# Mutating a minibinder against a DUF3231 family protein

The target was a DUF3231 family protein from Bacillaceae, possibly a single domain of it.

Target sequence: MNVIEISSLYFNLQKSTLAKDLILGFSQTAESKEIRTFFQRVVEQTEEHLSIFRSILHEDFISSSISWDTHITDSETAPFSDKLMIFHCAFLIQSAMAYYGTAMSGSMRRDLGLKYASAIKNDVKLAEDCAEIMIANEWFEEPPHSVDRRELSN

Starting binder sequence: MEEYKKLIKSGNYTDEELHEAGLFAYDELLRIHREGEELSEEESEFFSALLYANVKEAEKILRNQ

Modelled complex:
Amino acid sequence: MNVIEISSLYFNLQKSTLAKDLILGFSQTAESKEIRTFFQRVVEQTEEHLSIFRSILHEDFISSSISWDTHITDSETAPFSDKLMIFHCAFLIQSAMAYYGTAMSGSMRRDLGLKYASAIKNDVKLAEDCAEIMIANEWFEEPPHSVDRRELSN
Amino acid sequence: MEEYKKLIKSGNYTDEELHEAGLFAYDELLRIHREGEELSEEESEFFSALLYANVKEAEKILRNQ
């Protein structure tokens, strides 16, 4: 790996670790069982991505890494509603898709680029599931279209 | 926020503009949480439009690899 690829991978690991810790907290505090279950799925998928990206560092340069310090979610903040937790999670998922896309575009190694593409695909699925929760709770407004999709059903 | 919502819904924005809208949205989420408020309908509309824009961008990136 070149210096740009190494730096992008460390940045992605740091951001994903912070996102995982926050969403894990949501999975323990959300009122809705369905929403807690969804947050657990997000945590599991994020941990799988972290495992893949850490193993790339281990294979090439680093035999182990030190856990990054996490101190953003502190007891001084007001509690989150389920709606606010879902929108926060949606933001973290879309942010991850954006920086995986940037990292993929900057990758010279084909194997690294393919792993970023797989992570993006997984996060697209999570984003779609997140949107379905929002729709079911009447929190999501569908994007503008010329035709109502519900009216196009068979 | 109305300016960013109009920009995102237009479909006519740069990668930098999409990123800037995301930073603004995250700051708003933090403010709402800190103040103990709920999302307004207008905030929900904006954040939903932003999610959709990022999903479409991600799908485009995957098709072009």

Nothing here was measured: all structures and outcomes are computed predictions.

## Round 1: Positions 26, 54 and 59

The binder received three mutations: tyrosine 26 to histidine, asparagine 54 to methionine and glutamate 59 to arginine. Tyr26 had rested on target Phe91, Asn54 had hydrogen-bonded to target Gln94, and Glu59 had sat near the like-charged target Glu128.

With these swapped in, the binder ended up weaker in the prediction, and the starting design remained the parent. No reliable pose emerged, though losing the Gln94 hydrogen bond may have contributed.

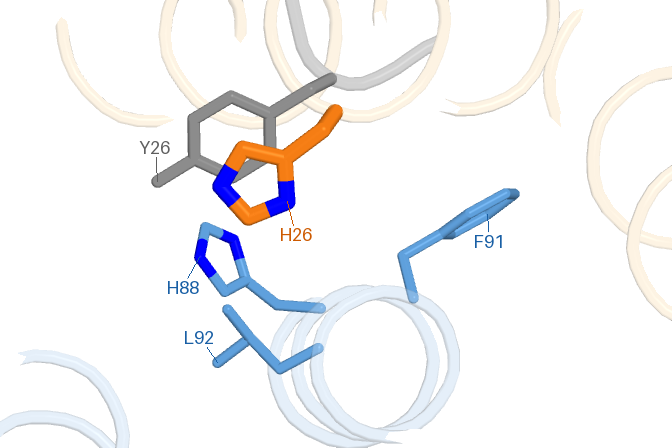
Tyrosine 26 to histidine near target His88, Phe91 and Leu92, with the old side chain gray, the new one orange and target residues blue. Only one of the repeated predictions is pictured each time, with dashes for its possible hydrogen bonds; only those that persist from model to model count as bonds in the text.

## Round 2: Positions 26, 49 and 57

This round changed tyrosine 26 to glutamine, alanine 49 to leucine and glutamate 57 to arginine. Of the old residues, only Tyr26, on target Phe91, had made steady contact.

The trio was expected to strengthen the complex greatly, and it became the parent. Gln26 still lay on Phe91, Leu49 reached target Pro143, and Arg57 grazed target Met97, Ala98 and Thr102. Binder His33 traded its hydrogen bond to the target Ala78 backbone for one to target His88. Added nonpolar contact and one less acidic side chain could both have helped.

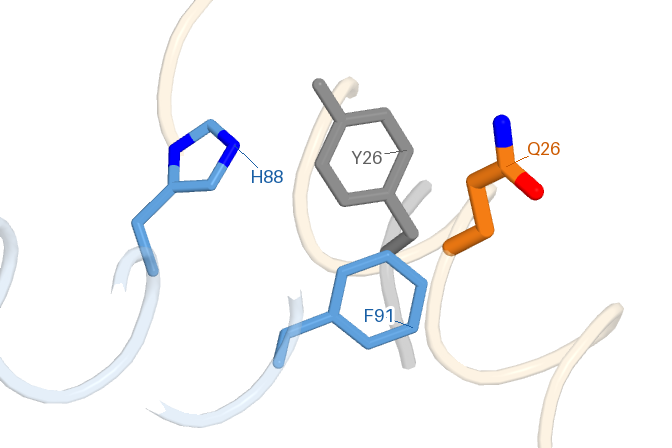
Tyrosine 26 to glutamine, with target His88 and Phe91.

## Round 3: Positions 32, 45 and 61

Next came isoleucine 32 to glutamate, glutamate 45 to threonine and isoleucine 61 to tyrosine. The isoleucines had touched target Leu84 and Met104, respectively, while Glu45 had been near the acidic target Glu141.

This variant probably bound far less strongly and was dropped. Glu32 and Thr45 found no steady partners, Tyr61 lay on target Gly101, and binder His33 lost target Leu84 and His88. Placing a charge beside a leucine may have outweighed any relief of repulsion.

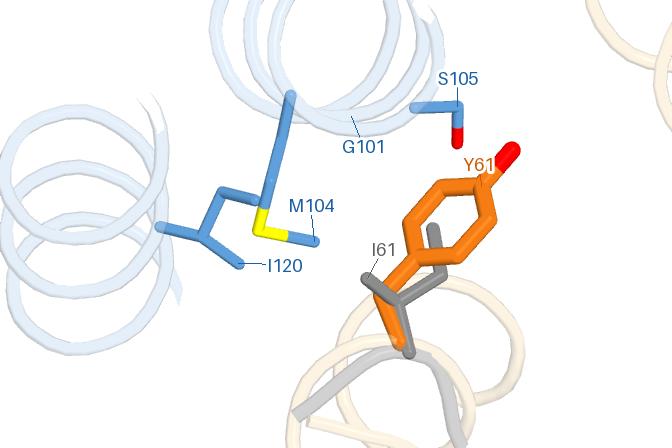
Isoleucine 61 to tyrosine, with target Gly101, Met104, Ser105 and Ile120.

## Round 4: Positions 44, 58 and 59

The mutations were serine 44 to alanine, alanine 58 to valine and glutamate 59 to aspartate. Ser44 had hydrogen-bonded to target Lys83 and touched Phe87, Ala58 had met target Met97, and Glu59 had neighbored target Glu128.

In sum, this was a large predicted setback, and the parent stood. Without a credible pose the cause was unclear, but branched valine may have crowded Met97.

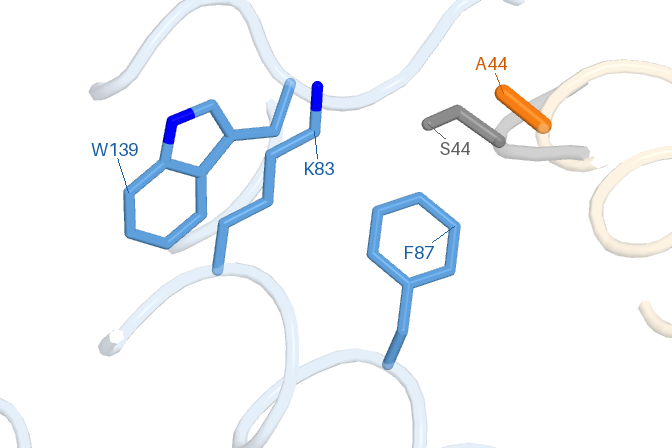
Serine 44 to alanine, with target Lys83, Phe87 and Trp139.

## Round 5: Positions 33 and 51

Two mutations followed: histidine 33 to tyrosine and leucine 51 to phenylalanine. His33, in the binder's second helix, had touched target Phe80 and Leu84 and hydrogen-bonded to His88. Leu51, in the third, had met target Ala90 and Met134.

The swap gave a stronger predicted binder, which became the parent. Tyr33 kept the histidine's partners and added target Ile72. Phe51 extended its reach to target Gln94, Ala127 and Ala131, suggesting that small target alanines left room for a ring.

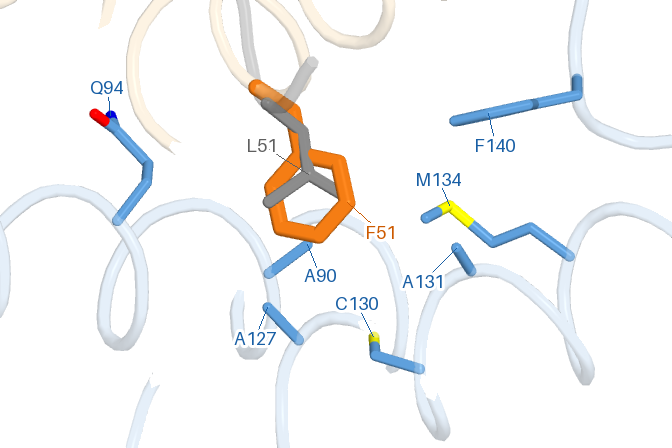
Leucine 51 to phenylalanine, with target residues including Ala90, Gln94, Ala127, Ala131 and Met134.

## Round 6: Positions 33 and 51

The same sites changed again: tyrosine 33 to phenylalanine and phenylalanine 51 to glutamine. Tyr33 had hydrogen-bonded to target His88, and Phe51 had occupied the pocket around target Ala90 and Met134.

The pair was expected to weaken the complex severely and was discarded. No trustworthy pose was found. Phenylalanine lacks tyrosine's hydrogen-bonding hydroxyl, and glutamine is polar for such a greasy pocket, so either could have been responsible.

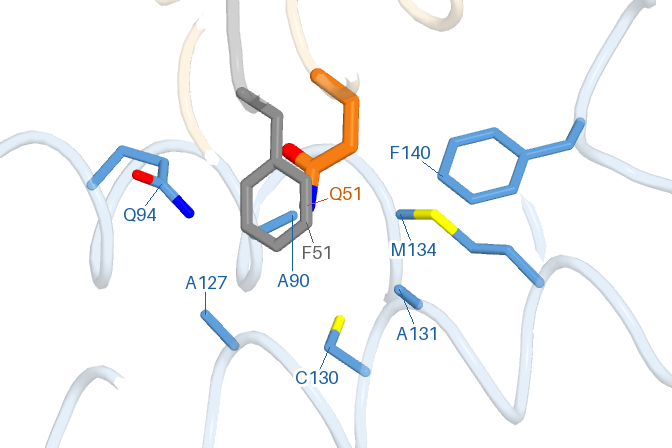
Phenylalanine 51 to glutamine, with target residues including Ala90, Ala127, Ala131 and Met134.

## Round 7: Positions 29, 54 and 62

This round combined leucine 29 to asparagine, asparagine 54 to histidine and leucine 62 to lysine. Leu29 had contacted target His88 and Phe91, Asn54 had bonded to target Gln94, and Leu62 had lain against target Ala117, Ile120 and Lys121.

The variant probably bound much less strongly and was set aside. Its placement was uncertain, but it plausibly suffered from losing both leucines and bringing a positive charge toward Lys121.

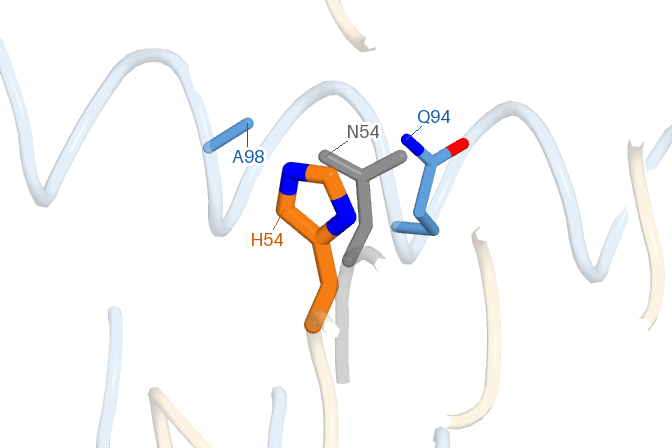
Asparagine 54 to histidine, with target Gln94 and Ala98.

## Round 8: Positions 26 and 44

The binder took glutamine 26 to arginine and serine 44 to alanine. Gln26 had touched target Phe91, while Ser44 had hydrogen-bonded to target Lys83 and contacted Phe87 and Glu141.

Overall, the predicted change was roughly neutral, so the parent was kept. Arg26 still lay on Phe91, and Ala44 retained only Phe87. The Lys83 hydrogen bond thus seemed dispensable, unless arginine compensated, which pointed to the other mutations as the trouble in round 4.

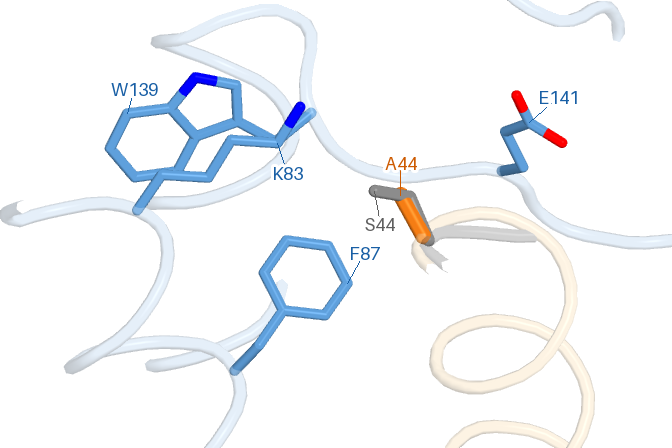
Serine 44 to alanine, with target Lys83, Phe87, Trp139 and Glu141.

## Round 9: Positions 33, 38 and 50

The mutations were tyrosine 33 to phenylalanine, glutamate 38 to aspartate and leucine 50 to isoleucine. Tyr33 had bonded to target His88, the loop residue Glu38 had bonded to target Ser81, and Leu50 had brushed target Phe91 and Gln94.

With these in place, the modelled binder ended up much weaker and was rejected. Asp38 kept its bond and Ile50 settled on Phe91. Phe33 reached target Leu22 and Phe26 but lost Ile72, Leu84 and the His88 hydrogen bond. Together with round 6, this suggested that position 33 needed a polar group.

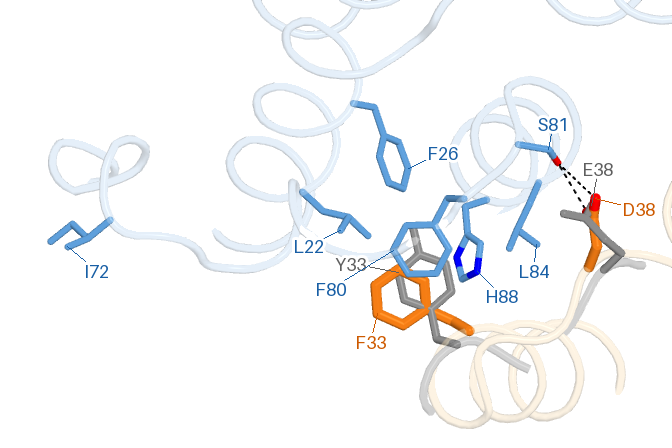
Tyrosine 33 to phenylalanine and glutamate 38 to aspartate, with target residues including Phe80, Ser81, Leu84 and His88.

## Round 10: Positions 57 and 59

Here the changes were arginine 57 to phenylalanine and glutamate 59 to tyrosine. Arg57 had lightly touched target Ala98 and Thr102, and Glu59 had remained near target Glu128.

These were expected to weaken the complex sharply, and neither was kept. No dependable pose formed, and the parent's sparse contacts at these sites did not explain so large a drop.

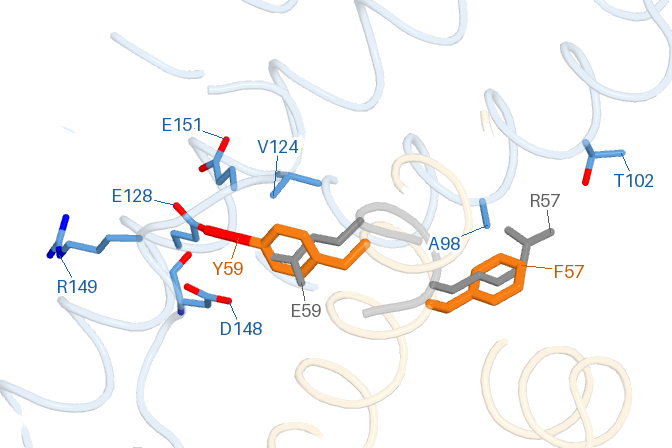
Arginine 57 to phenylalanine and glutamate 59 to tyrosine, with target residues including Ala98, Thr102, Val124 and Glu128.

## Round 11: Positions 52 and 62

This round paired tyrosine 52 to phenylalanine with leucine 62 to phenylalanine. Tyr52 had contacted target Phe140 and Ser146, and Leu62 target Ala117, Ile120 and Lys121.

The variant probably bound far less strongly, leaving the parent in place. Phe52 exchanged Ser146 for target Pro143, and Phe62 exchanged Ala117 for target Val124. These modest shifts offered no clear explanation.

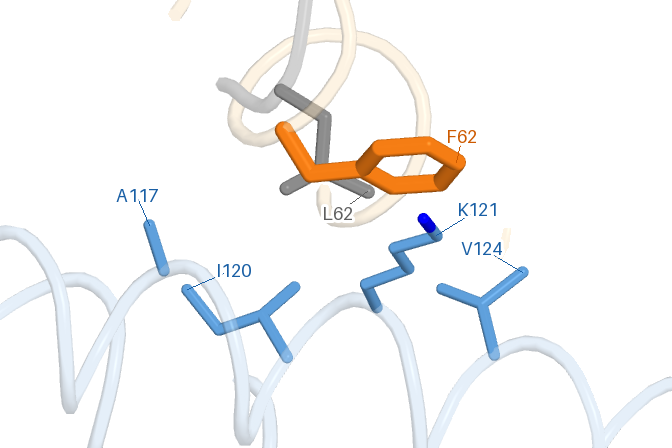
Leucine 62 to phenylalanine, with target Ala117, Ile120, Lys121 and Val124.

## Round 12: Positions 45, 55 and 59

Next were glutamate 45 to lysine, valine 55 to tryptophan and glutamate 59 to tryptophan. Glu45 had lacked a steady partner, Val55 had skimmed target Met97 and Ala127, and Glu59 had been close to target Glu128.

The result was a predicted setback and was not carried forward. Lys45 met target Glu141, Trp55 spread from target Met97 to Ala131, and Trp59 reached target Val124, Leu152 and Ser153. However, binder Phe51 lost target Met134 and binder Leu62 lost target Ala117, so the bulky rings may have displaced existing packing.

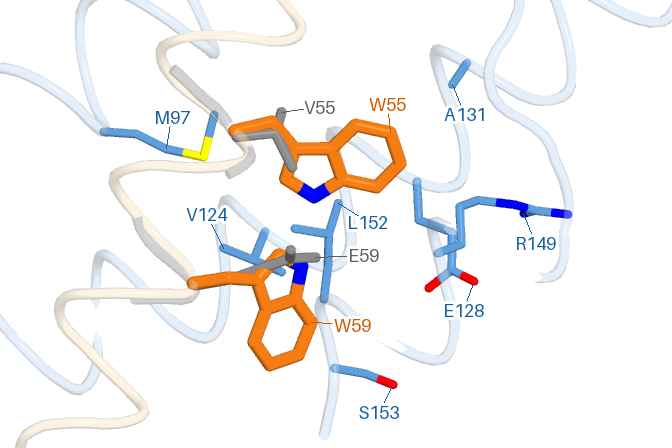
Valine 55 to tryptophan and glutamate 59 to tryptophan, with target residues including Met97, Val124, Glu128 and Leu152.

## Round 13: Positions 44, 49 and 59

The binder received serine 44 to aspartate, leucine 49 to glutamate and glutamate 59 to aspartate. Ser44 had touched target Lys83, Phe87 and Glu141, Leu49 target Pro144, and Glu59 had neighbored target Glu128.

Swapping these in left a far weaker predicted binder, which was dropped. It had no convincing pose. Extra negative charge near Glu141 may have been repelled, and the leucine's nonpolar surface was gone.

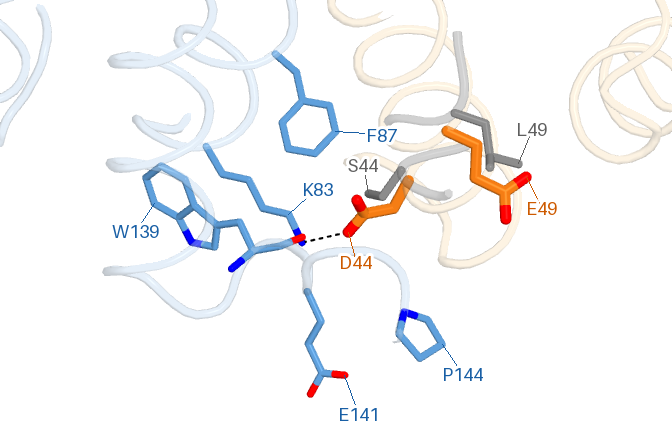
Serine 44 to aspartate and leucine 49 to glutamate, with target residues including Lys83, Glu141 and Pro144.

## Round 14: Positions 33, 51 and 55

The mutations were tyrosine 33 to asparagine, phenylalanine 51 to leucine and valine 55 to glutamate. Tyr33 had bonded to target His88, Phe51 had filled the pocket by target Ala90, and Val55 had grazed target Met97 and Ala127.

The set was expected to weaken the complex greatly and was discarded. Asn33 preserved the His88 bond, but Leu51 fell short of target Ala127 and Ala131, Glu55 sat near target Glu128, and binder Asn54 lost its bond to target Gln94. An underfilled pocket and charge repulsion were plausible causes.

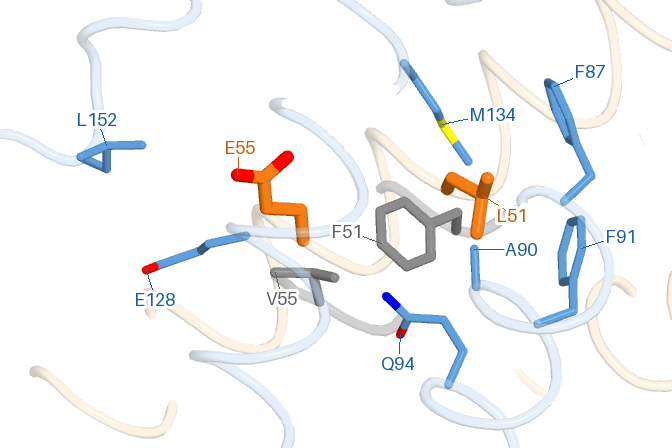
Phenylalanine 51 to leucine and valine 55 to glutamate, with target residues including Ala90, Gln94, Glu128 and Met134.

## Round 15: Positions 29, 39 and 44

This round brought leucine 29 to lysine, leucine 39 to valine and serine 44 to valine. Leu29 had touched target His88 and Phe91, Leu39 target Lys83, Leu84 and Phe87, and Ser44 had bonded to Lys83.

The variant probably bound much less strongly, and the parent stayed. Lys29 kept the leucine's partners, but Val39 reached only Leu84, Val44 only Phe87, and binder Tyr33 lost its His88 bond. Packing at this end of the interface appeared to have loosened.

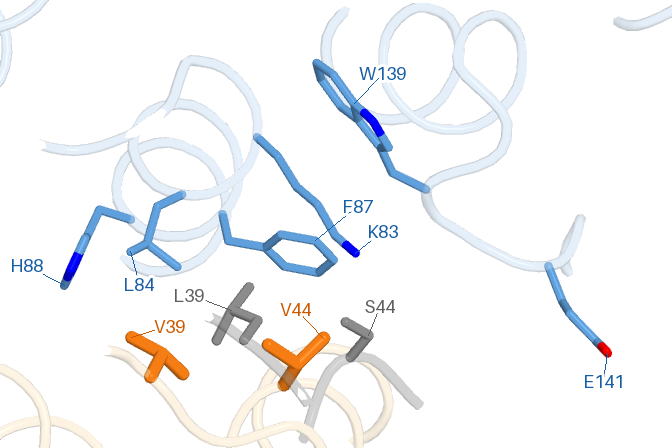
Leucine 39 to valine and serine 44 to valine, with target residues including Lys83, Leu84 and Phe87.

## Round 16: Positions 25, 33 and 44

The binder took alanine 25 to glycine, tyrosine 33 to asparagine and serine 44 to threonine. Ala25 had rested on target Phe91, Tyr33 had bonded to target His88 amid Ile72, Phe80 and Leu84, and Ser44 had bonded to target Lys83.

In sum, this was a predicted improvement, and it became the parent. Gly25 hardly touched Phe91, which binder Phe47 now reached. Asn33 kept Phe80 and the His88 bond, while Thr44 both bonded to and packed against Lys83. No mutation could be credited alone, but hydrogen bonding seemed to matter more than a ring at position 33.

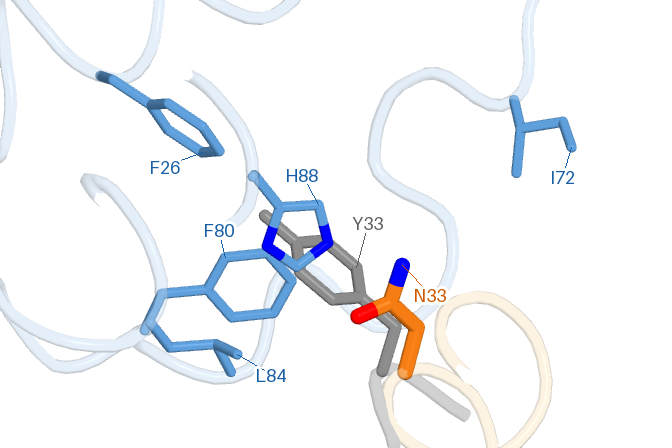
Tyrosine 33 to asparagine, with target Phe26, Ile72, Phe80, Leu84 and His88.

## The resulting design

Best binder sequence: MEEYKKLIKSGNYTDEELHEAGLFGQDELLRINREGEELSEEETEFFSLLFYANVKRAEKILRNQ

The round 16 design was the best overall, with a confidently modelled interface and far stronger predicted binding than the start. It carried Gln26, Leu49 and Arg57 from round 2, Phe51 from round 5, and Gly25, Asn33 and Thr44 from round 16.

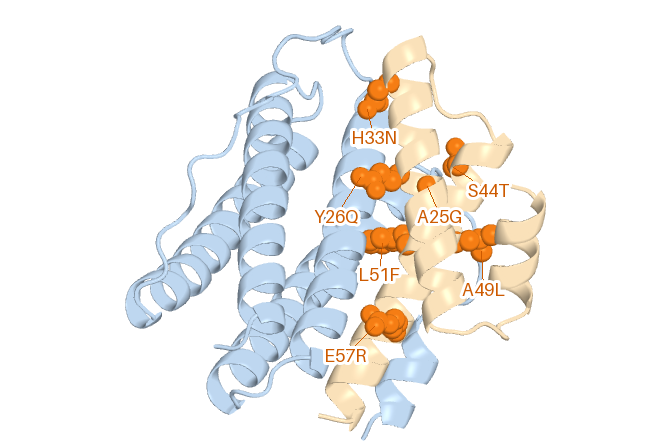
The final complex, with the target pale blue, the binder pale orange and side chains that differ from the start as orange spheres.

## What this target wants

Because mutations came in groups, these preferences are inferences. The predictions favored a nonpolar core: binder Phe51 among target Ala90, Ala127, Ala131 and Met134, with binder Leu29, Leu39 and Phe47 covering the stretch from target Leu84 to Phe91. Farther along, they favored keeping binder Ala58 against target Met97, binder Ile61 against target Met104 and binder Leu62 against target Ile120.

Around that core, they favored a hydrogen-bonding side chain at binder position 33 for target His88, asparagine at 54 for target Gln94, and a small residue at 44, with threonine suiting target Lys83. Position 26 accepted glutamine or arginine, and binder Arg57 bonded to the target Ala98 backbone in the final model.

The predictions disfavored phenylalanine at 33, polar replacements for the core residues, new acidic side chains near target Glu128 or Glu141, and bulky rings at binder positions 55 to 62. Binder Glu59 looked like an easy fix beside target Glu128, yet every variant that replaced it was predicted to fare worse.